# Reading a nanobody interface, one design at a time

The target is a glutathione S-transferase domain protein from Myxococcota, possibly a single domain of it: MRWIFHIVVAEQLSWGPDGRYAPPSLEAEGFVHASYKDRVEESAKLYFPAGATLVVLAIDPRKLDVPLHVADTPRGPMPHLHGAIPREAVTVLTLADVASHADSVVHSQR

The starting binder is a nanobody of 113 residues: DVQLQASGGGSVQAGGSLRLSCVASQNIPRFFAMGWYRQVPGSQRERVALISRRRIRYAGSVEGRFTISRDNAKNSIYLQMNNLKPEDSAVYYCRAYAYASYWGQGTQVTVSS

Predicted starting complex, target first:
Amino acid sequence: MRWIFHIVVAEQLSWGPDGRYAPPSLEAEGFVHASYKDRVEESAKLYFPAGATLVVLAIDPRKLDVPLHVADTPRGPMPHLHGAIPREAVTVLTLADVASHADSVVHSQR
Amino acid sequence: DVQLQASGGGSVQAGGSLRLSCVASQNIPRFFAMGWYRQVPGSQRERVALISRRRIRYAGSVEGRFTISRDNAKNSIYLQMNNLKPEDSAVYYCRAYAYASYWGQGTQVTVSS
Repeated sequence: MRWIFHIVVAEQLSWGPDGRYAPPSLEAEGFVHASYKDRVEESAKLYFPAGATLVVLAIDPRKLDVPLHVADTPRGPMPHLHGAIPREAVTVLTLADVASHADSVVHSQR
Repeated sequence: DVQLQASGGGSVQAGGSLRLSCVASQNIPRFFAMGWYRQVPGSQRERVALISRRRIRYAGSVEGRFTISRDNAKNSIYLQMNNLKPEDSAVYYCRAYAYASYWGQGTQVTVSS
């Protein structure tokens, strides 16, 4: 089971009264866009203007209470969350810290 | 500073057609989805059409009459509006979705009976 990552403009991260963050795609498309570790830097370049101040939500999928679906895309498999992101599942990183973050939630590789 | 420029609005008789265009700025290479919304004074914005990589969705009130299309090379979407009705009169907005979402300025569509 792999960590999943969601990129956010730092000033736009907002935890609602229920302790969840709902990106605009949730209302518009019914799910949250995320990526695995190896695609995070590319996604930052593709989907954000240069110079944006970004944070990355490292999401532990074991702590999710919303459905996780992996979509087949031209960029490879991409995780989609079908609900708002619970704060309890999140470690907030800088973009630079993603490269040193674990890929799997269990380092022993089950 | 993502900018979306919508155009192609105007006045037309009921039963007529219009084609709206929306061009997104080049400073974001890719969006997950783009769409059209419309608003009449005193109401909330209503989603009219959405195009993503693999799906197209329409509001029920326009299905069969409106067609959304996307030109990725031009970072643009279009809305072909056929068999227009007076209730289609509104300001039409384009919206683009990445991890954040972005709105264009509106273009007025007026359909006279």

Numbering is sequential along each chain and follows no antibody scheme. Every structure and binding outcome here is a computed prediction, with no experimental measurement behind it.

The site combines the target's strand residues H6 and I7, a helical stretch around P24 and A28, and a largely hydrophobic patch formed by H33, L46, Y47, F48 and P49. The binder's CDR1 lies along that patch, while CDR3 spans from the patch to the strand and the helical stretch. The binder's R47 (framework) and R54 (CDR2) donate hydrogen bonds to the target backbone at A28 and D72, respectively.

Each design is built on the running best and compared with it, beginning with the starting nanobody.

## 1. F32Y+Y99V

With F32Y+Y99V in place, the binder is predicted to bind far worse. In CDR1, F32 rests against the target's H33 and Y47, and in CDR3, Y99 reaches the target's H6, I7, H33, Y47 and F48. Tyrosine adds a hydroxyl to the first ring, while valine removes the second ring altogether. The variant has no reliable pose, and the loss cannot be divided between the substitutions.

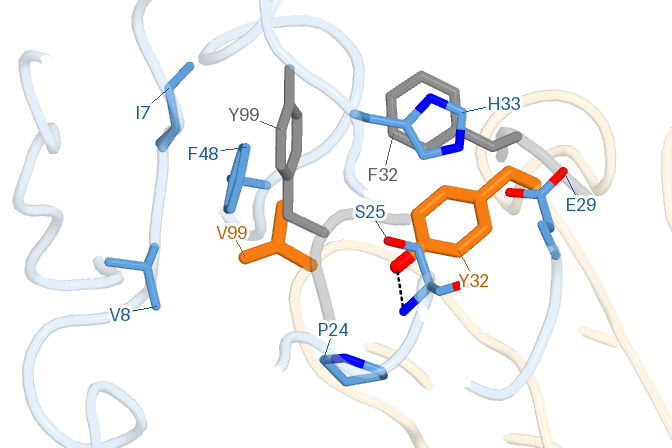
F32Y+Y99V near target residues including I7, H33 and F48, with old side chains in gray, new ones in orange and the target's residues in blue. Here and below, any dashes link polar atoms that lie close in one sampled model; only those that persist from model to model count as bonds in the text.

## 2. R30W

Were the binder to take on R30W, the expected result would be a loss of binding. R30 in CDR1 lies against the target's L46 and Y47 and shares a backbone hydrogen bond with L46. It also sits near the target's R75, so removing its positive charge could ease a repulsion. Any such relief appears to be outweighed, although the tryptophan variant's placement is too uncertain to show how.

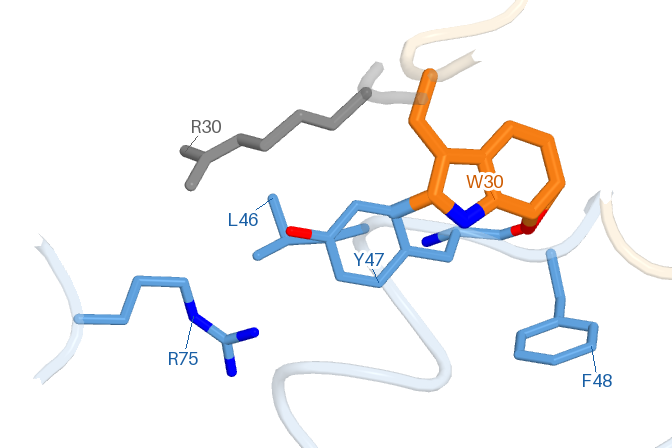
R30W with the target's L46, Y47, F48 and R75.

## 3. R30Y+A98L

R30Y+A98L is a predicted loss for binding. Another aromatic residue replaces the flexible arginine, and leucine enlarges A98, a CDR3 residue touching the target's Y47. Both add bulk beside the same target ring, so crowding is plausible. Without a dependable pose, that remains a guess.

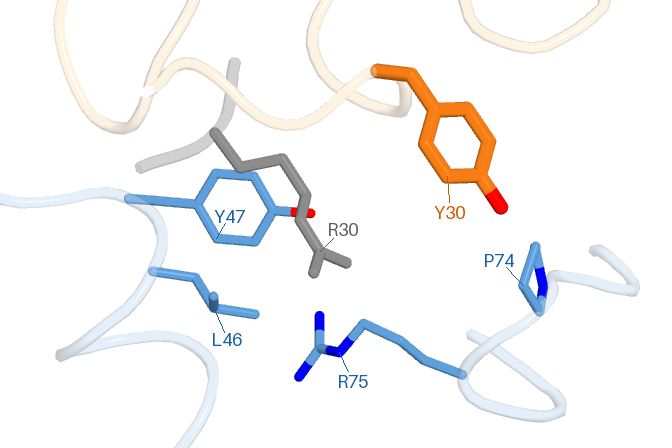
R30Y, laid onto the earlier design's pose, with the target's L46, Y47, P74 and R75.

## 4. F31L

If you make F31L in this binder, predicted binding goes down. F31 in CDR1 only grazes the target's Y47, and the leucine variant cannot be placed with confidence. So light a contact does not explain the loss. The phenylalanine may instead support the shape of its own loop.

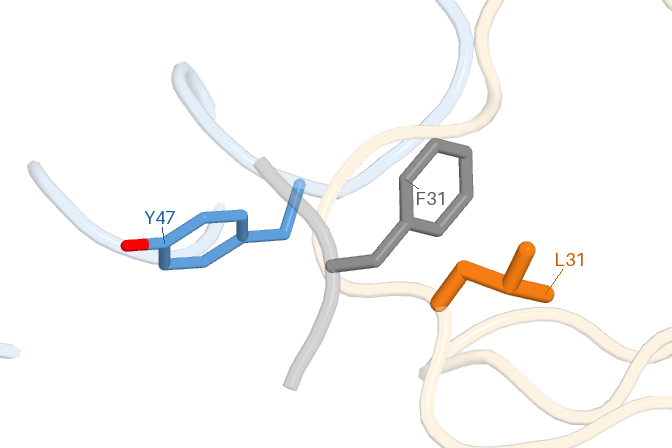
F31L beside the target's Y47.

## 5. Y97V

With Y97V in place, the binder is predicted to bind far better. The CDR3 tyrosine meets only the target's A28, whereas valine nestles against P24, S25 and A28. The binder's R47 also gains a salt bridge to the target's E27 and a hydrogen bond to its backbone.

A compact, branched side chain seems to fit this helical surface more closely than a long ring, perhaps letting the framework settle against it too. This design becomes the running best.

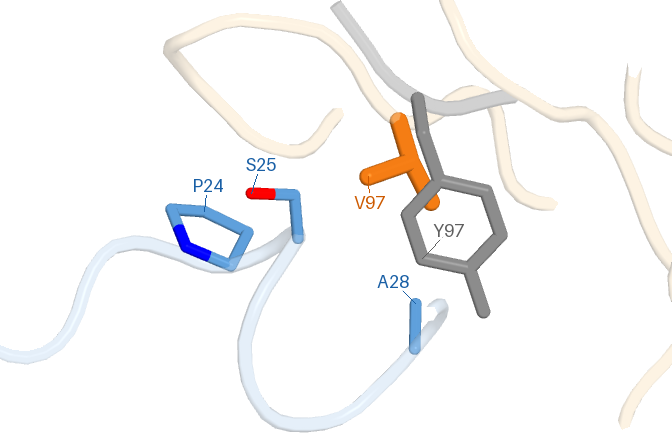
Y97V with the target's P24, S25 and A28.

## 6. P29W

Were the binder to take on P29W, the result would be a large drop in predicted binding. The CDR1 proline touches the target's L46, but tryptophan finds no lasting partner, and the neighboring R30 loses its packing on the target's Y47. The large ring may be hard to accommodate at this point in the loop.

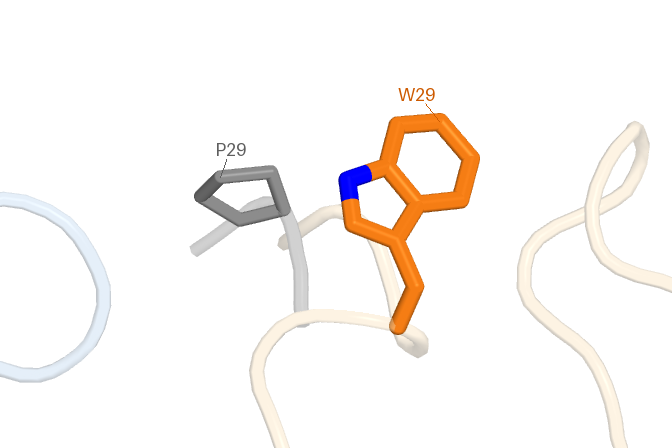
P29W, with the old binder laid onto the new pose and no target residue near enough to draw.

## 7. F32M

F32M is a large loss for modelled binding. Methionine keeps the contact with the target's Y47 but gives up H33. It is hydrophobic like phenylalanine, yet its flexible chain probably cannot replace a flat ring lying against both target residues.

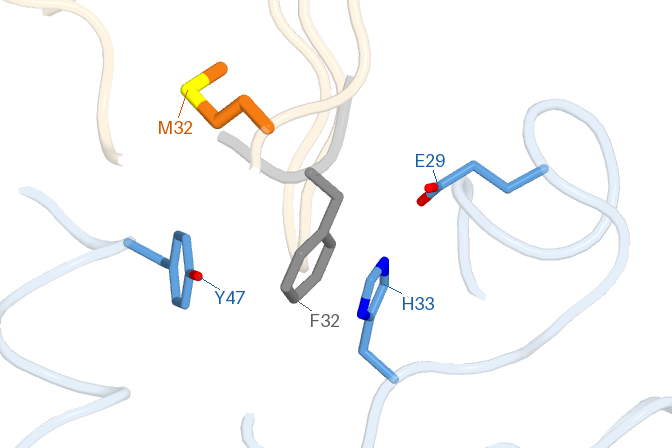
F32M with the target's E29, H33 and Y47.

## 8. Y99T

If you make Y99T, predicted binding falls sharply. Threonine retains the target's F48, touches V8 and hydrogen bonds to Q12, but it loses H6, I7, H33 and Y47. Elsewhere, the binder's R53 and A100 pick up the target's Y47 and Q12, respectively, while the binder's S101 leaves P24. These new contacts apparently cannot make up for the broad packing of a tyrosine among the target's rings.

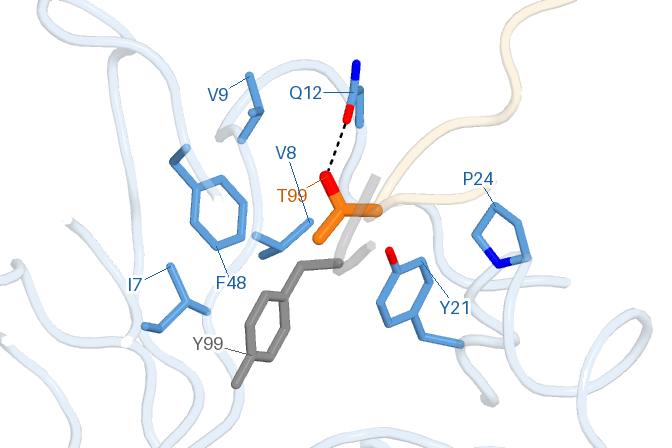
Y99T with target residues including I7, V8, Q12 and F48.

## 9. F31I

With F31I in place, the binder is expected to bind far worse. The original ring's brush with the target's Y47 again explains little, and the variant has no trustworthy pose. Since neither leucine nor isoleucine stands in for F31, hydrophobicity alone seems insufficient here.

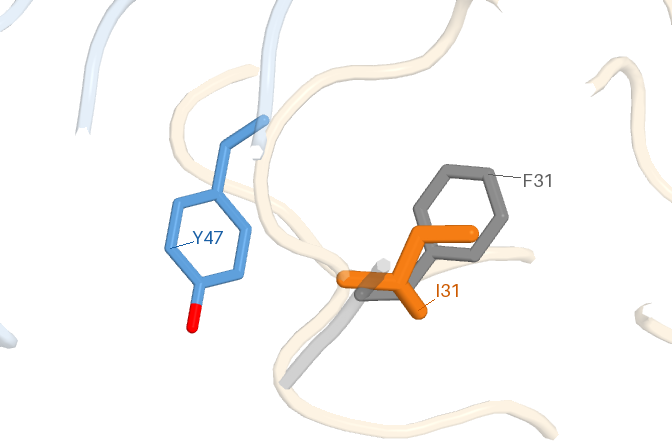
F31I, laid onto the earlier design's pose, beside the target's Y47.

## 10. P29D+A98T

Were the binder to take on P29D+A98T, predicted binding would be about the same. Aspartate gives up the proline's contact with the target's L46, and the binder's R30 slips off the target's Y47. Threonine, however, packs against Y47, which A98 now only skims. The binder's Y37 also meets the target's E27, and its R57 hydrogen bonds to the backbone of the target's E29.

Gains and losses may cancel, or both substitutions may matter little. The running best remains the Y97V design.

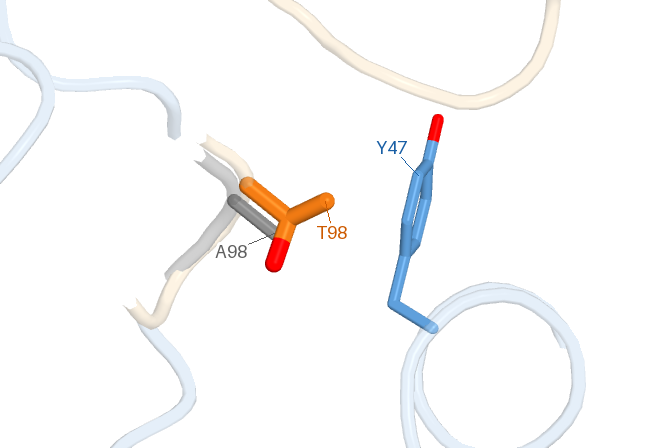
A98T beside the target's Y47.

## 11. R30W+R95Y

R30W+R95Y is a large predicted loss for binding. Tryptophan keeps the target's Y47 and a hydrogen bond to the L46 backbone, but no longer packs on L46. In CDR3, R95 trades a salt bridge with the target's E27 for a tyrosine's faint contact with P24. The binder's R47 loses its own salt bridge to E27, and its Y99 leaves the target's I7. R30W is already unfavorable alone, so this pair says little about R95Y itself.

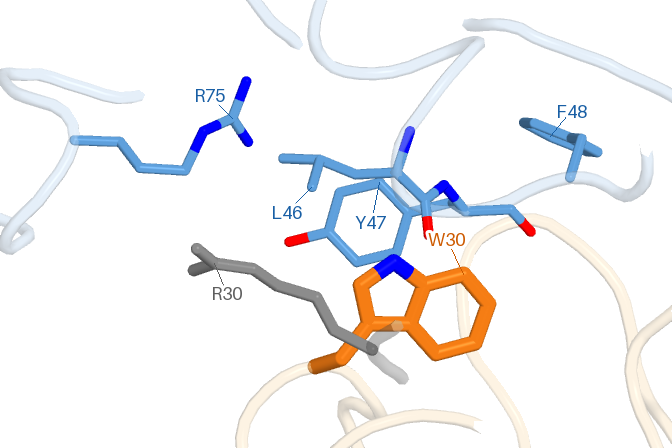
R30W with the target's L46, Y47, F48 and R75.

## 12. A98T+A100M

If you make A98T+A100M, predicted binding goes up. Both CDR3 alanines have only glancing contact with the target. Threonine now packs against the target's Y47, and methionine reaches its V9 and F48, a hydrophobic surface well suited to a long, adaptable side chain.

The binder's Y37 gains packing on the target's E27, and its R30 gains a hydrogen bond to the L46 backbone while leaving Y47. The binder's Y99 loses the target's I7. Fuller packing by CDR3 plausibly explains the improvement, though neither substitution is tested alone. Both join Y97V in the running best.

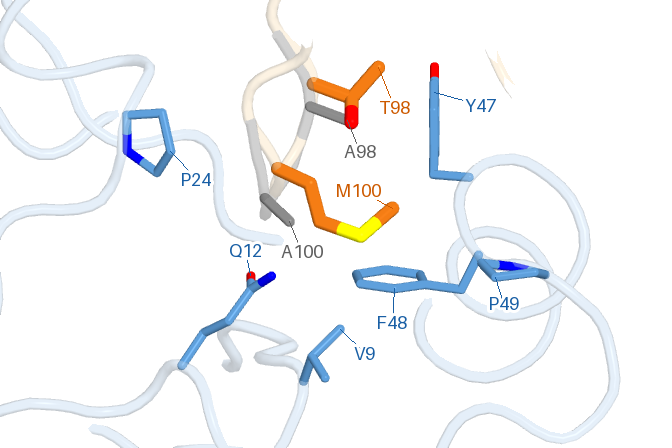
A98T+A100M with target residues including V9, Y47 and F48.

## 13. R30W

With R30W on this new background, the binder is predicted to bind far worse. Arginine's hydrogen bond to the target's L46 backbone gives way to tryptophan packing on the target's P74. CDR1 rearranges its contacts, with Q26, P29 and F31 meeting the target's L46, Y47 and R75, respectively.

Meanwhile, the binder's Y37 loses its hold on the target's E27, and the salt bridge from the binder's R47 breaks. A bulky ring at position 30 may disturb how the whole nanobody sits.

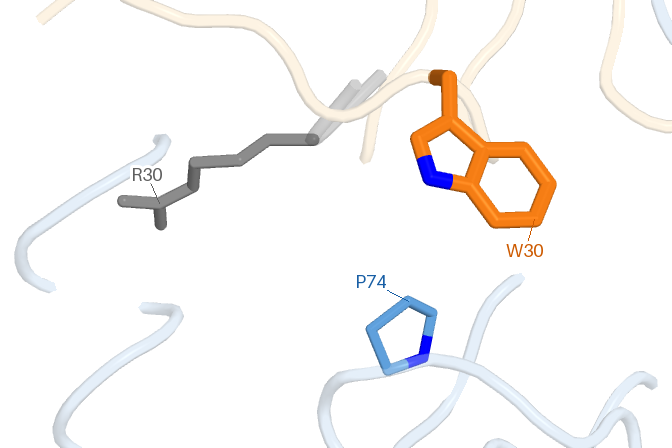
R30W beside the target's P74, with the old binder laid onto the new pose.

## 14. V97I+Y99R

Were the binder to take on V97I+Y99R, the expected result would be weaker binding. Isoleucine keeps the target's P24 and A28 but loses S25. Arginine still lies against the target's H33, Y47 and F48 and adds a hydrogen bond to H33, but it loses H6 and brings a positive charge near the target's R75.

The pose shifts. The binder's F32, A33 and L50 gain contacts along the target's E27 to E29, while its R30, F32 and Y37 lose their links to L46, Y47 and E27, respectively. Charge repulsion, the added bulk at 97 or both could be responsible.

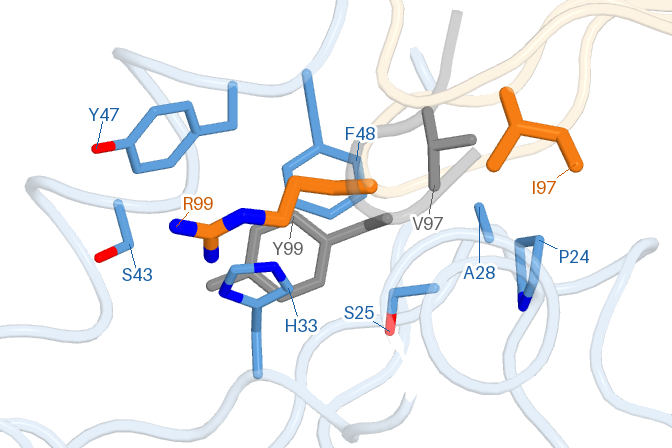
V97I+Y99R with target residues including P24, S25, A28, H33, Y47 and F48.

## 15. F32L

F32L is a large loss for predicted binding. Like methionine, leucine keeps the target's Y47 and loses H33. Two different aliphatic side chains giving the same result strengthens the inference that this position needs the shape of phenylalanine's ring.

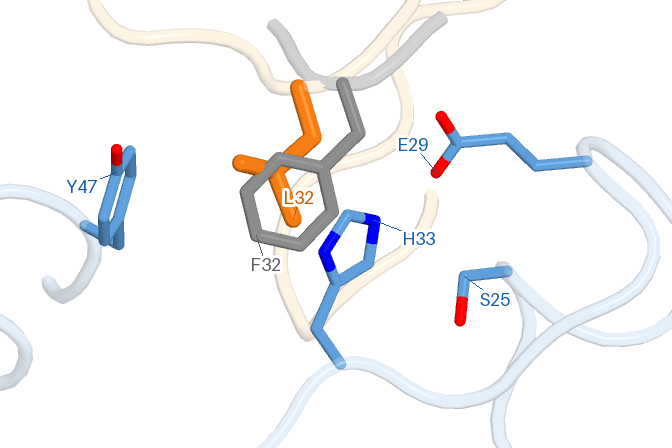
F32L with the target's S25, E29, H33 and Y47.

## 16. R54T+R95Y

If you make R54T+R95Y, modelled binding goes up. By now R54 in CDR2 has no persistent contact with the target, and threonine makes none either. At 95, the salt bridge to the target's E27 is exchanged for tyrosine packing on the target's A28, which the binder's V97 relinquishes.

A ring covering this small nonpolar residue may be worth more than the salt bridge, at least with R30 in place. An indirect effect of R54T cannot be excluded, however. Both substitutions enter the running best.

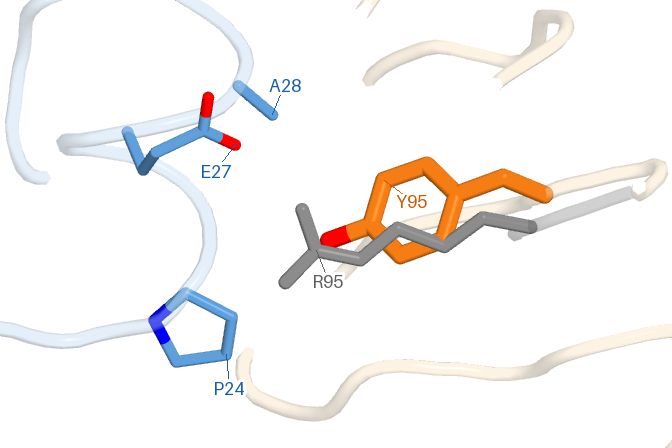
R95Y with the target's P24, E27 and A28.

## 17. Y95L

With Y95L in place, the binder is predicted to bind far worse. Leucine makes no stable contact with the target, and the binder's V97 returns to A28. CDR2 also suffers: L50 leaves the target's E29, R53 leaves P74, and R57 loses its hydrogen bond to the E29 backbone. Leucine offers neither tyrosine's broad ring nor arginine's charge, and may be too short to help seat this face of the binder.

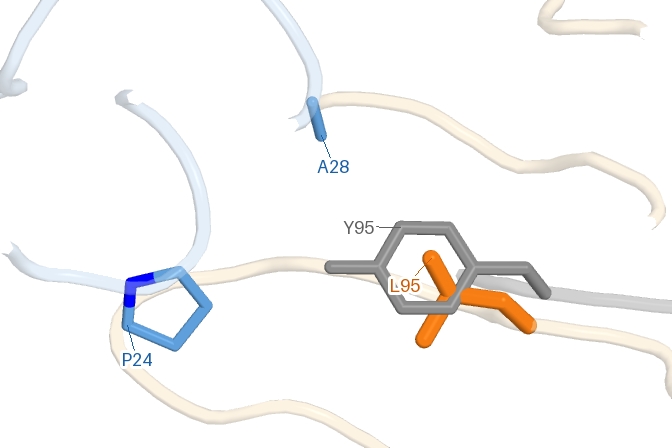
Y95L with the target's P24 and A28.

## The resulting nanobody

The best overall is design 16, carrying R54T+R95Y+Y97V+A98T+A100M. It is predicted to bind far better than the starting nanobody, with a confidently modelled interface.

Its sequence is: DVQLQASGGGSVQAGGSLRLSCVASQNIPRFFAMGWYRQVPGSQRERVALISRTRIRYAGSVEGRFTISRDNAKNSIYLQMNNLKPEDSAVYYCYAVTYMSYWGQGTQVTVSS

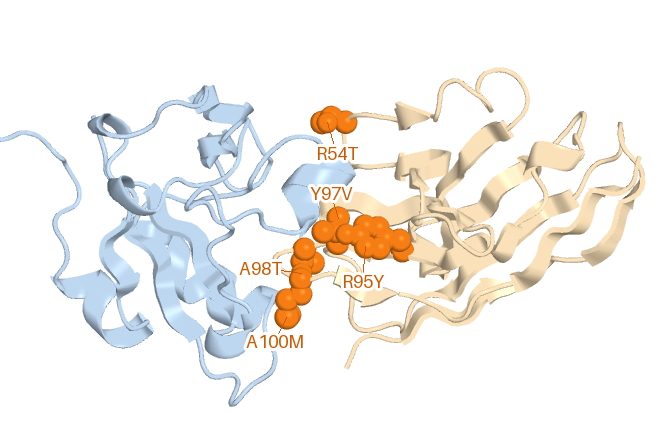
The whole final complex, with the target in pale blue, the binder in pale orange and side chains that differ from the start as orange spheres.

## What this target wants from a binder

The predictions favor aromatic packing on the target's patch of rings, with binder F32 against H33 and Y47, and binder Y99 against H6, Y47 and F48. Around these, CDR3 does best with side chains sized to the surface. Compact V97 fits the target's P24 and S25, and Y95 covers its A28. T98 and M100, supported as a pair, pack on the target's Y47 and on its V9 and F48, respectively.

The best model also has a polar anchor. The binder's framework residues Y37 and R47 hold the target's E27, and its R57 bonds to the E29 backbone, although none of these binder positions is varied directly. Nearby, the binder's A33 and L50 pack on the target's E29, and its R53 meets P74.

The predictions argue against aliphatic replacements for the binder's F31 and F32, a small side chain at 99, leucine at 95 and tryptophan at 29. Arginine at 99 is also suspect near the target's R75, though it is tried only in a pair. At 30, they favor keeping arginine and avoiding bulky aromatic rings.